# Side-chain replacements in a nanobody designed against a DEAD/DEAH box helicase

The target is a DEAD/DEAH box helicase family protein from Gammaproteobacteria, possibly a single domain of it.

Target sequence: DEVGLGKTIEAGLVIHRQLLSGRANRVLILVPENLQHQWLVEMRRRFNLHVALFDAERFIESDASNPFEDTQLALVSLEWLGEDEKAQDALFAAGWDLLVVDEAHHL

Starting nanobody (VHH): QVQLQESGGGLVQPGGSLRLSCAASGSISIIILMGWYRQTPGNQRELVATIVIGDITSYADSLKGRFTISRENAENTVYLQMNSLKPEDTAIYYCKYIPARGGIRFRTYWGQGTQVTVSS

A model of the two together, with the target as the first chain:
């Protein structure tokens, strides 16, 4: 099933269906920093999905060797992803079943 | 499988400029991150600049203002414009590519490196 990027509600429907069907268990969500709050609110409000927002503080405070491996639904800003090589390595080493990318259009 | 072709390195005088390029070819579906890293002997690689999906750029703090990362629209080519070069910029510069392949499998690709030497 294809996801309409840039529409949070449509993406949430896909995420929710894939989790309920068991076709996906671990979801990575990449969004611009200015959309992170909207994504958290919409996922919780519309679908009762508890999305873990990762930032530098959460990443550093984890006791796990790879904090992303303990997370079912991870939300990471595109800005932070580009800035932190340790986060890059951990994120891309973890296994994900679904990738959701929201590219805010700036043109 | 992805192949990376780096170019643009060389010998330059302090204060000069160089433009590095890195072209990716092969089986690429979505490119998550492209970037440049550099390494001097005996040290770990350090981040120079990255550009991630959505054209969001990041730079090492000490290099901001002198180096600019860019990409060609609709191409798998990333550039690093290096201005006001200093002897401490001497290093091997490596291109980094992270595409998403075959579903949600990520793989990091590194170029072979291109030498930049800044000396009077």
């Amino acid at each position: 099933d294809e996801v309409g990027l840039g529409k949070t509600i449509e993406a949430g429907l896909v995420i929710h269906r894939q989790l309920l069907s068991g076709r996906a268990n671990r979801v990575l969500i990449l969004v611009p920093e200015n959309l992170q709050h909207q994504w958290l609110v919409e996922m919780r409000r519309r679908f009762n999905l508890h999305v873990a927002l990762f930032d530098a503080e959460r990443f550093i405070e984890s006791d796990a060797s790879n904090p992303f491996e303990d997370t079912q639904l991870a939300l990471v800003s595109l800005e932070w992803l580009g800035e932190d090589e340790k986060a890059q390595d951990a994120l891309f080493a973890a296994g994900w079943d679904l990738l959701v990318v929201d590219e805010a259009h700036h043109l | 499988q992805v192949q990376l072709q780096e170019s643009g390195g060389g010998l330059v005088q302090p204060g000069g400029s160089l433009r590095l390029s890195c072209a990716a070819s092969g089986s690429i579906s979505i490119i998550i991150l492209m970037g440049w890293y550099r390494q001097t002997p005996g040290n770990q690689r350090e981040l120079v600049a990255t550009i991630v999906i959505g054209d969001i750029t990041s730079y090492a703090d000490s290099l901001k203002g002198r180096f600019t990362i860019s990409r060609e629209n609709a191409e798998n080519t990333v550039y690093l414009q290096m201005n006001s070069l200093k002897p401490e910029d001497t290093a091997i510069y490596y291109c980094k590519y992270i595409p998403a392949r075959g579903g949600i499998r990520f793989r990091t690709y590194w170029g072979q490196g291109t030498q930049v030497t800044v000396s009077s």

The site combines a helical stretch, target residues L78 to F92, with strands bearing L28, L30, L98, L99 and V101. Its hydrophobic side chains are accompanied by the polar Q88 and several acids, including E83, E85 and E103. Numbering is sequential along each chain and follows no antibody scheme.

All structures and outcomes here come from computational prediction, and none has been measured in a laboratory. Each candidate makes replacements in the best nanobody so far, called the template, and is compared with it.

## 1. I104N

I104N, in CDR3, leaves predicted affinity about the same. The isoleucine lies along target W96, D97, L98 and L99, whereas the polar asparagine only grazes W96. Binder V52 gains contact with target L81, and binder K96 forms a salt bridge with target D89, which may compensate. The template keeps isoleucine.

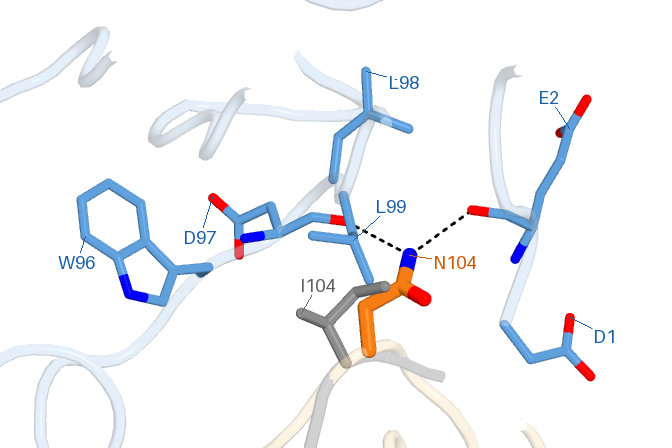
I104N beside target W96, D97, L98 and L99, with the old side chain gray, the new one orange and target residues blue. Dashes in these pictures mark polar contacts in a single prediction; the discussion ignores those that don't recur across predictions.

## 2. L33Y/I53K

L33Y/I53K is predicted to weaken binding greatly. In the template, L33 of CDR1 meets target Q88, and I53 of CDR2 meets target V101 and E103. The candidate cannot be placed reliably, so it is unclear whether the added ring, the new charge or both are responsible.

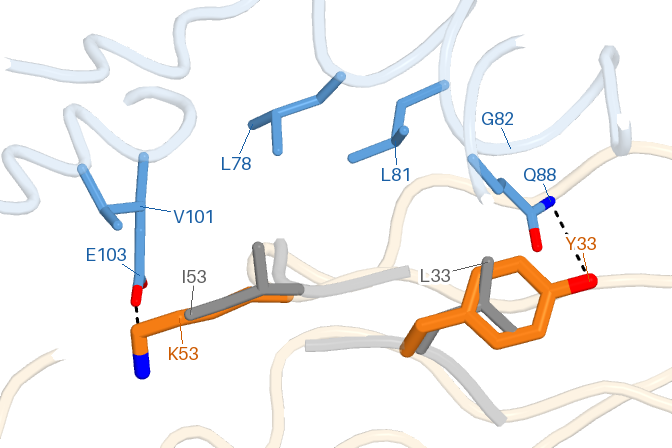
L33Y/I53K with target Q88, V101 and E103.

## 3. G54K/K96Y

With G54K/K96Y, the nanobody is far less likely to bind, by the model. G54 of CDR2 originally just brushes target E103, while K96 of CDR3 hydrogen-bonds to target Q88. No dependable complex emerges; losing either the flexible glycine or the lysine's bond could be the cause.

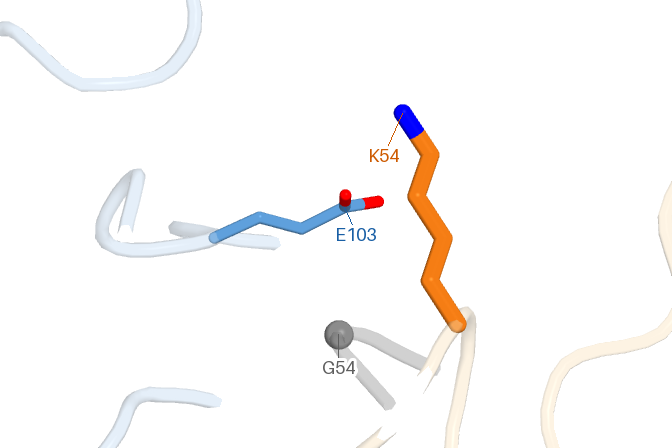
G54K near target E103, superimposed on the template's pose.

## 4. I56V

I56V has no clear effect on predicted binding and is not adopted here. Both side chains at this CDR2 position rest against target L78 and E79, so isoleucine's extra carbon seems dispensable. Binder S58 also picks up contact with target G82.

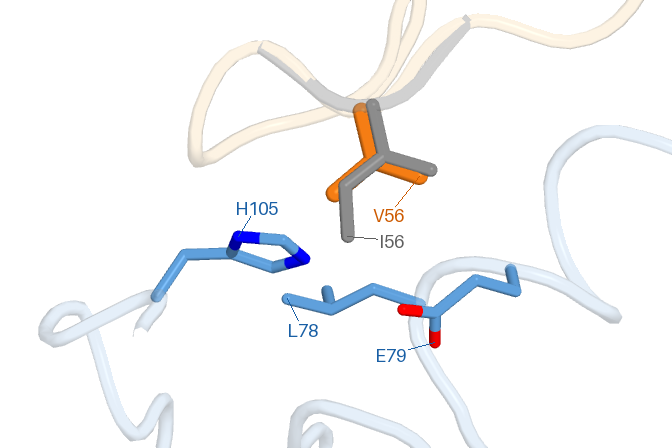
I56V beside target L78, E79 and H105.

## 5. V52L/F106V

Predicted affinity is much lower for V52L/F106V. In the template, V52 of CDR2 touches target L78, and the F106 ring of CDR3 sits among target L28, F92 and L99. Valine would plausibly underfill that hydrophobic patch, but the new arrangement is uncertain, and the larger residue at 52 may also contribute.

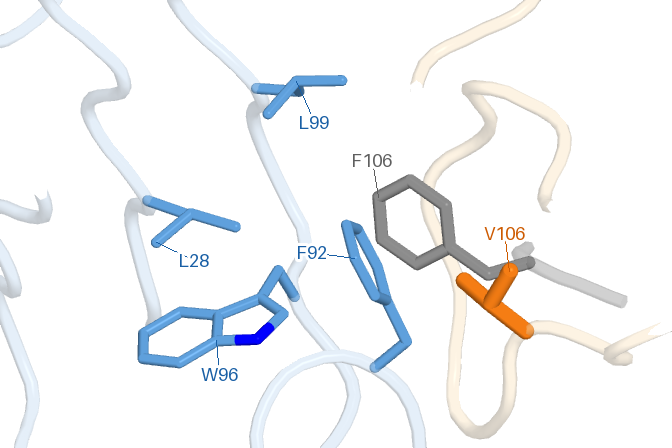
F106V among target L28, F92, W96 and L99.

## 6. K96T

K96T alone is expected to reduce affinity sharply. Lysine's long side chain donates a hydrogen bond to target Q88 and brings positive charge near target E85 and D89. Threonine, short and neutral, probably does neither, although the model finds no trustworthy placement to inspect.

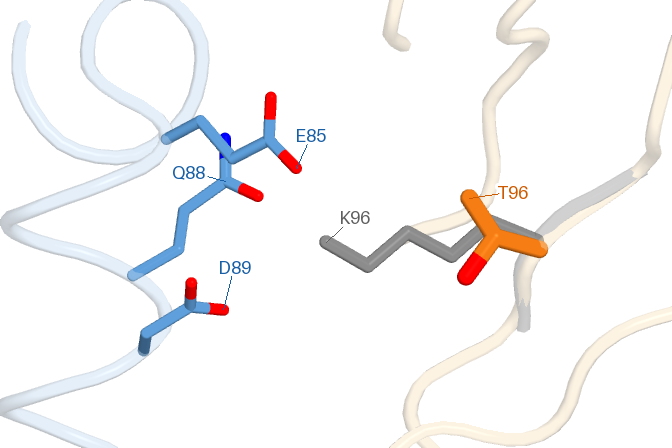
K96T overlaid on the template's pose, with target E85, Q88 and D89.

## 7. I98T/I104V

I98T/I104V is predicted to strengthen binding and becomes the template. Both smaller CDR3 residues keep their partners: T98 meets target F92, and V104 spans target W96 to L99. Binder S58 gains contact with target G82, but it does so without benefit in candidate 4. The contacts therefore leave the improvement unexplained, and neither replacement can be credited alone.

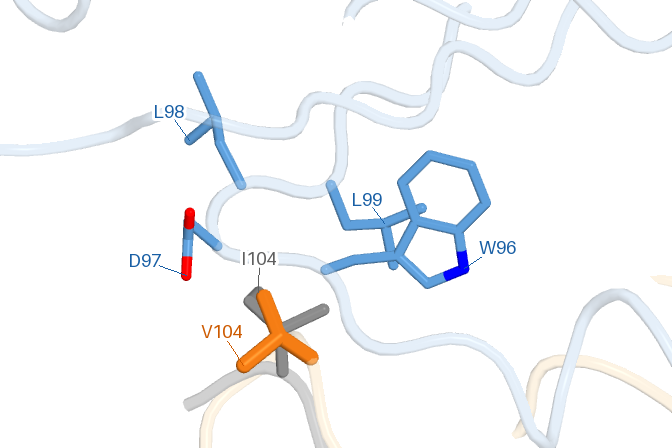
I104V alongside target W96, D97, L98 and L99.

## 8. L33S/I56Y

L33S/I56Y is predicted to diminish binding. Binder L33 now touches target Q88 and F92; serine retains F92 and hydrogen-bonds to Q88. Tyrosine at 56 keeps target L78 and E79, adds P32 and bonds to the A104 backbone. However, binder Y37 and K96 lose their hydrogen bonds to Q88, and binder S58 leaves target G82. These losses may outweigh the additions.

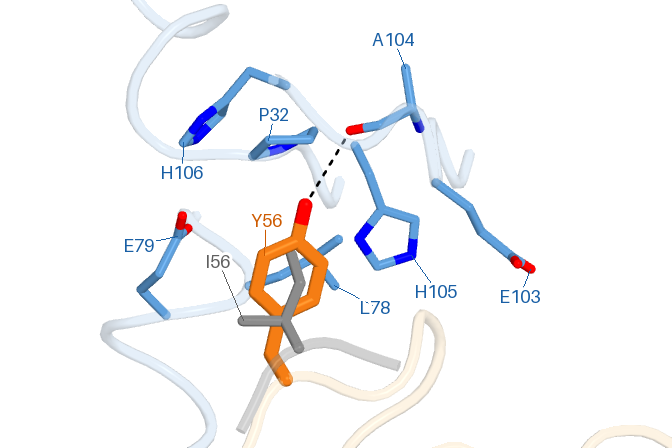
I56Y with target P32, L78, E79 and A104.

## 9. R107D

Predicted affinity is higher with R107D, which is carried forward. Neither residue at this CDR3 position makes lasting contact with the target, so the contacts offer no explanation. Reversing the charge might act indirectly, perhaps through the conformation of the loop.

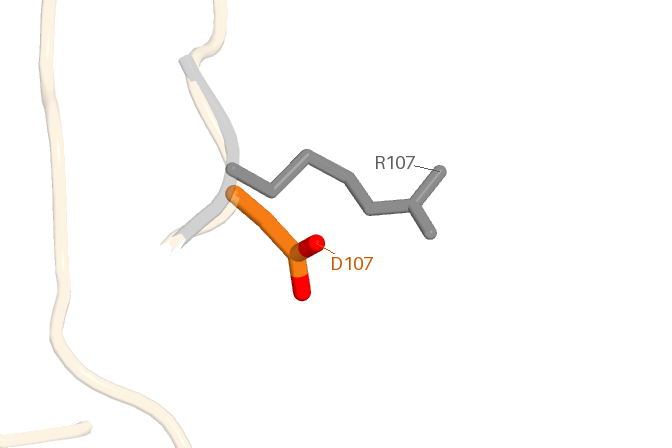
R107D, with no target residue near enough to be drawn.

## 10. G103R/V104I

G103R/V104I makes binding less likely, by the model. In CDR3, a marginal contact between G103 and target L99 gives way to an equally marginal one between arginine and target D97. Isoleucine at 104 adds target W96 and L99 to the D97 and L98 that valine now touches. Broader contact evidently does not ensure improvement, though the cost cannot be assigned to either replacement.

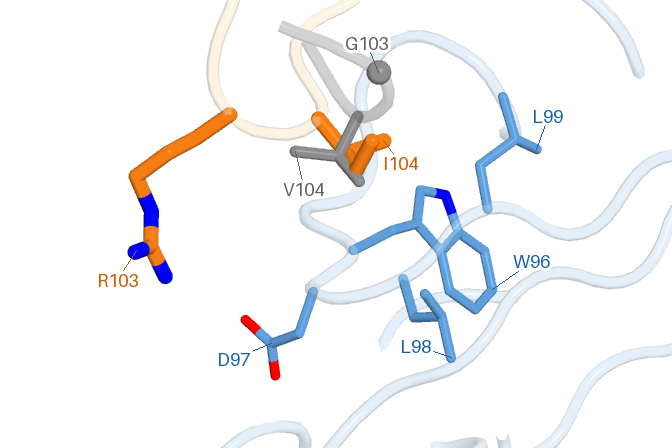
G103R/V104I beside target W96 to L99.

## 11. T98M

Expected affinity is essentially unchanged by T98M, and threonine stays. The longer methionine keeps target F92 and also reaches Q88. Elsewhere, binder I32 gains target L30, while binder L33 and V104 lose target F92 and L98, respectively. The gains and losses may simply cancel.

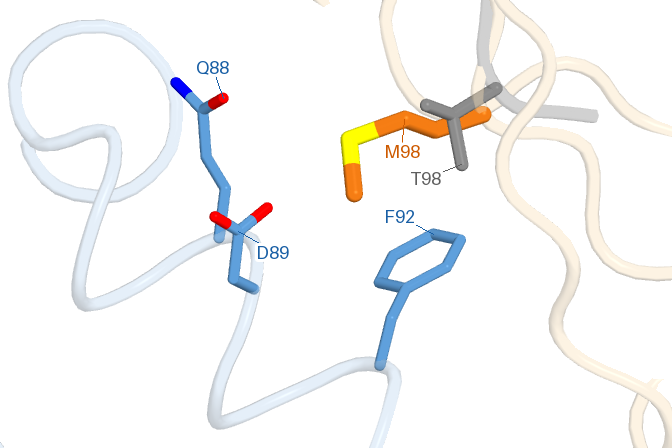
T98M with target Q88, D89 and F92.

## 12. L33F

L33F is expected to reduce affinity. Phenylalanine meets the same target residues as leucine, Q88 and F92, while binder S58 loses contact with target G82. The rigid, larger ring may fit less well against the helical surface and shift the neighbouring CDR2.

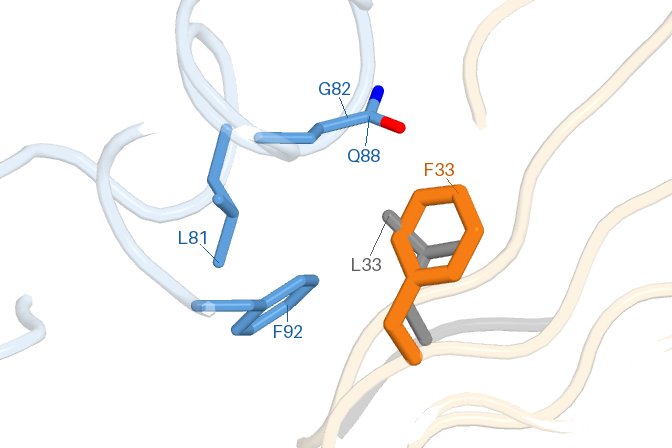
L33F amid target L81, G82, Q88 and F92.

## 13. M34T/I56V

M34T/I56V is predicted to boost binding, and both replacements enter the template. Position 34 in CDR1 has no persistent target contact before or after. V56 preserves the contacts with target L78 and E79, and binder V52 gains target L81. Since I56V alone is neutral on an earlier template, an indirect effect of M34T is plausible, but no candidate isolates it.

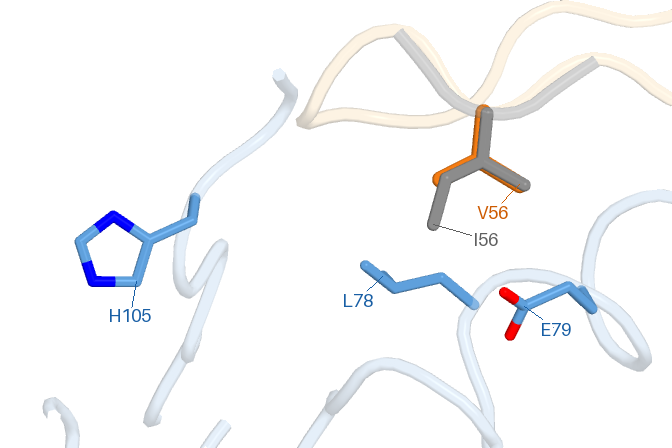
I56V next to target L78, E79 and H105.

## 14. I53Q

With I53Q, predicted affinity is lower. Isoleucine here touches target V101; glutamine keeps that contact and hydrogen-bonds to target E103, while binder F106 gains target L91. The new bond may not repay the cost of stripping water from an amide beside a hydrophobic valine.

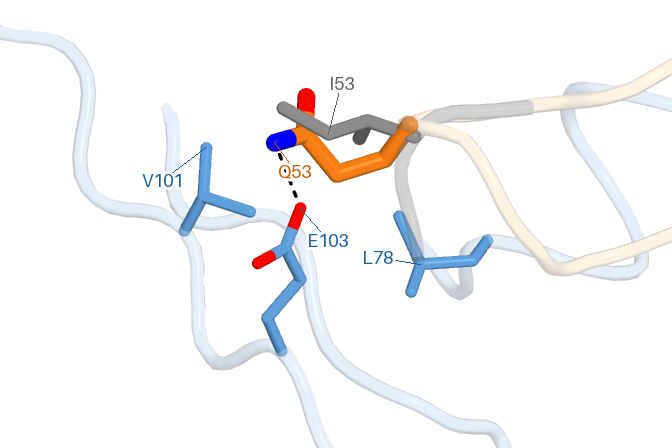
I53Q with target L78, V101 and E103.

## 15. S58R/K96P

S58R/K96P is predicted to diminish binding severely. Arginine at 58 in CDR2 keeps serine's contacts with target G82 and E83 and adds a salt bridge to E83. Proline at 96, however, gives up the hydrogen bond to target Q88, and binder R45 loses its salt bridge with target E85. Given the result for K96T, removing the lysine is the likelier cause, although S58R is not tested separately.

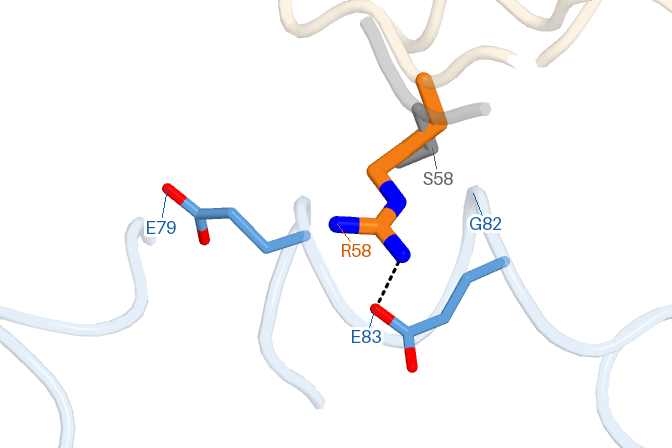
S58R near target E79, G82 and E83.

## 16. L33F/T50S

By the model, L33F/T50S is less likely to bind. F33 retains target Q88 and F92, and serine at 50 in CDR2 preserves threonine's hydrogen bond to the target G82 backbone. Binder V104 gains target W96, but binder S58 loses target G82 and E83, and binder R45 no longer pairs with target E85. The decline resembles that of L33F alone, so T50S need not be responsible.

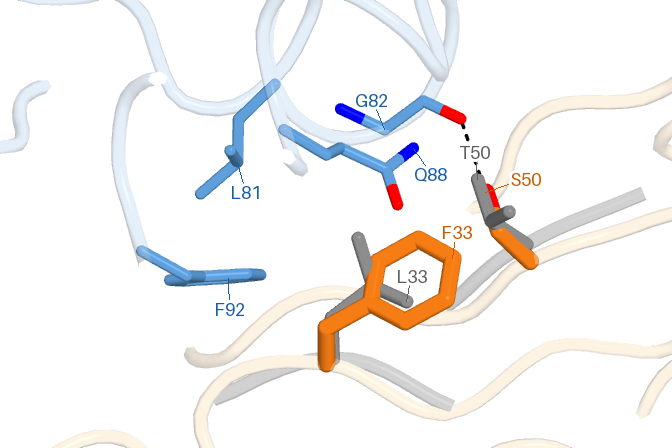
L33F/T50S with target L81, G82, Q88 and F92.

## 17. L33H/S58H

L33H/S58H is expected to reduce affinity greatly. The histidines keep their predecessors' target partners, Q88 and F92 for position 33 and G82 and E83 for position 58, and binder V104 gains target W96. H33 also hydrogen-bonds to Q88, while binder Y37 loses its own bond there. As in candidate 8, a polar residue at 33 may compete for Q88, though both cases involve a second replacement.

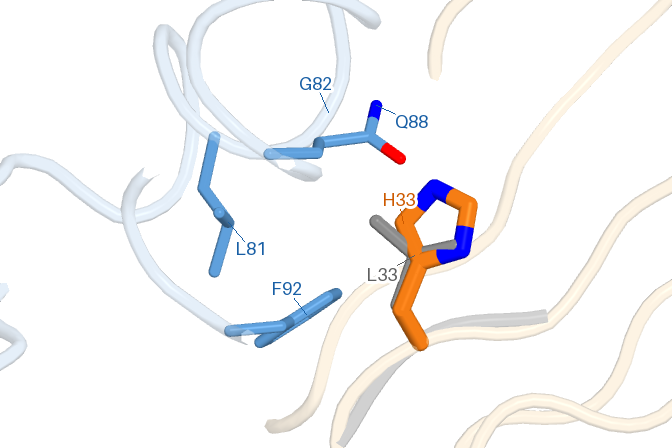
L33H beside target L81, G82, Q88 and F92.

## 18. V52W/I53Y

Predicted affinity is far lower with V52W/I53Y. Tryptophan keeps target L78 and L81, reaches L30 and bonds to the L78 backbone, but tyrosine leaves target V101 and only skims E103. Although binder K96 gains a salt bridge with target D89, binder I32 loses target F92, and binder F106 loses target L28 and W96. Two adjacent aromatic residues may lever the other loops away from the hydrophobic patch.

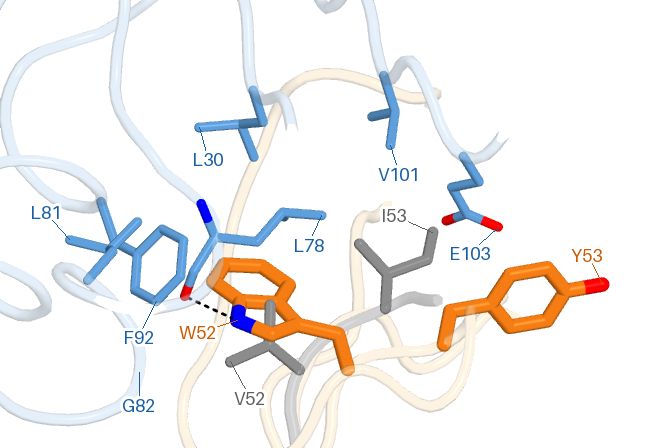
V52W/I53Y among target L30, L78, L81, V101 and E103.

## The resulting design and what the target favors

The best design is candidate 13, which carries M34T/I56V/I98T/I104V/R107D. Its predicted affinity is much higher than that of the starting nanobody, and its interface is modelled with confidence.

Final sequence: QVQLQESGGGLVQPGGSLRLSCAASGSISIIILTGWYRQTPGNQRELVATIVIGDVTSYADSLKGRFTISRENAENTVYLQMNSLKPEDTAIYYCKYTPARGGVRFDTYWGQGTQVTVSS

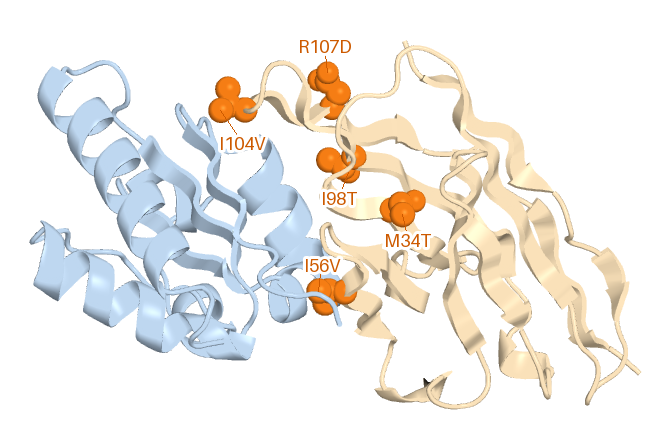
The whole final complex, with the target pale blue, the binder pale orange and side chains that differ from the start as orange spheres.

The predictions favor a binder that combines hydrophobic coverage with a particular polar network. Binder F106 covers target L28, F92, W96 and L99, and binder I32, L33 and T98 join it around F92. In CDR2, modest aliphatic side chains suit the surface: V52 against target L78 and L81, I53 against V101, and V56 against L78 and E79.

On the polar side, binder Y37 and K96 hydrogen-bond to target Q88, and every candidate lacking that lysine has far lower predicted affinity. Binder R45 pairs with target E85, while the small hydroxyl-bearing T50 and S58 sit by target G82. Binder positions 98 and 104 accept more varied chemistry. Away from direct contact, the predictions favor aspartate at 107 and, at least alongside V56, threonine at 34.

They disfavor replacing K96, putting a ring at 33 or putting glutamine at 53. On the less certain evidence of paired replacements, they also disfavor polar residues at 33, bulkier side chains in CDR2 and a smaller residue at 106. An added hydrogen bond or salt bridge is not enough on this surface, where the model favors keeping the existing bonds to target Q88 and the packing around target F92 intact.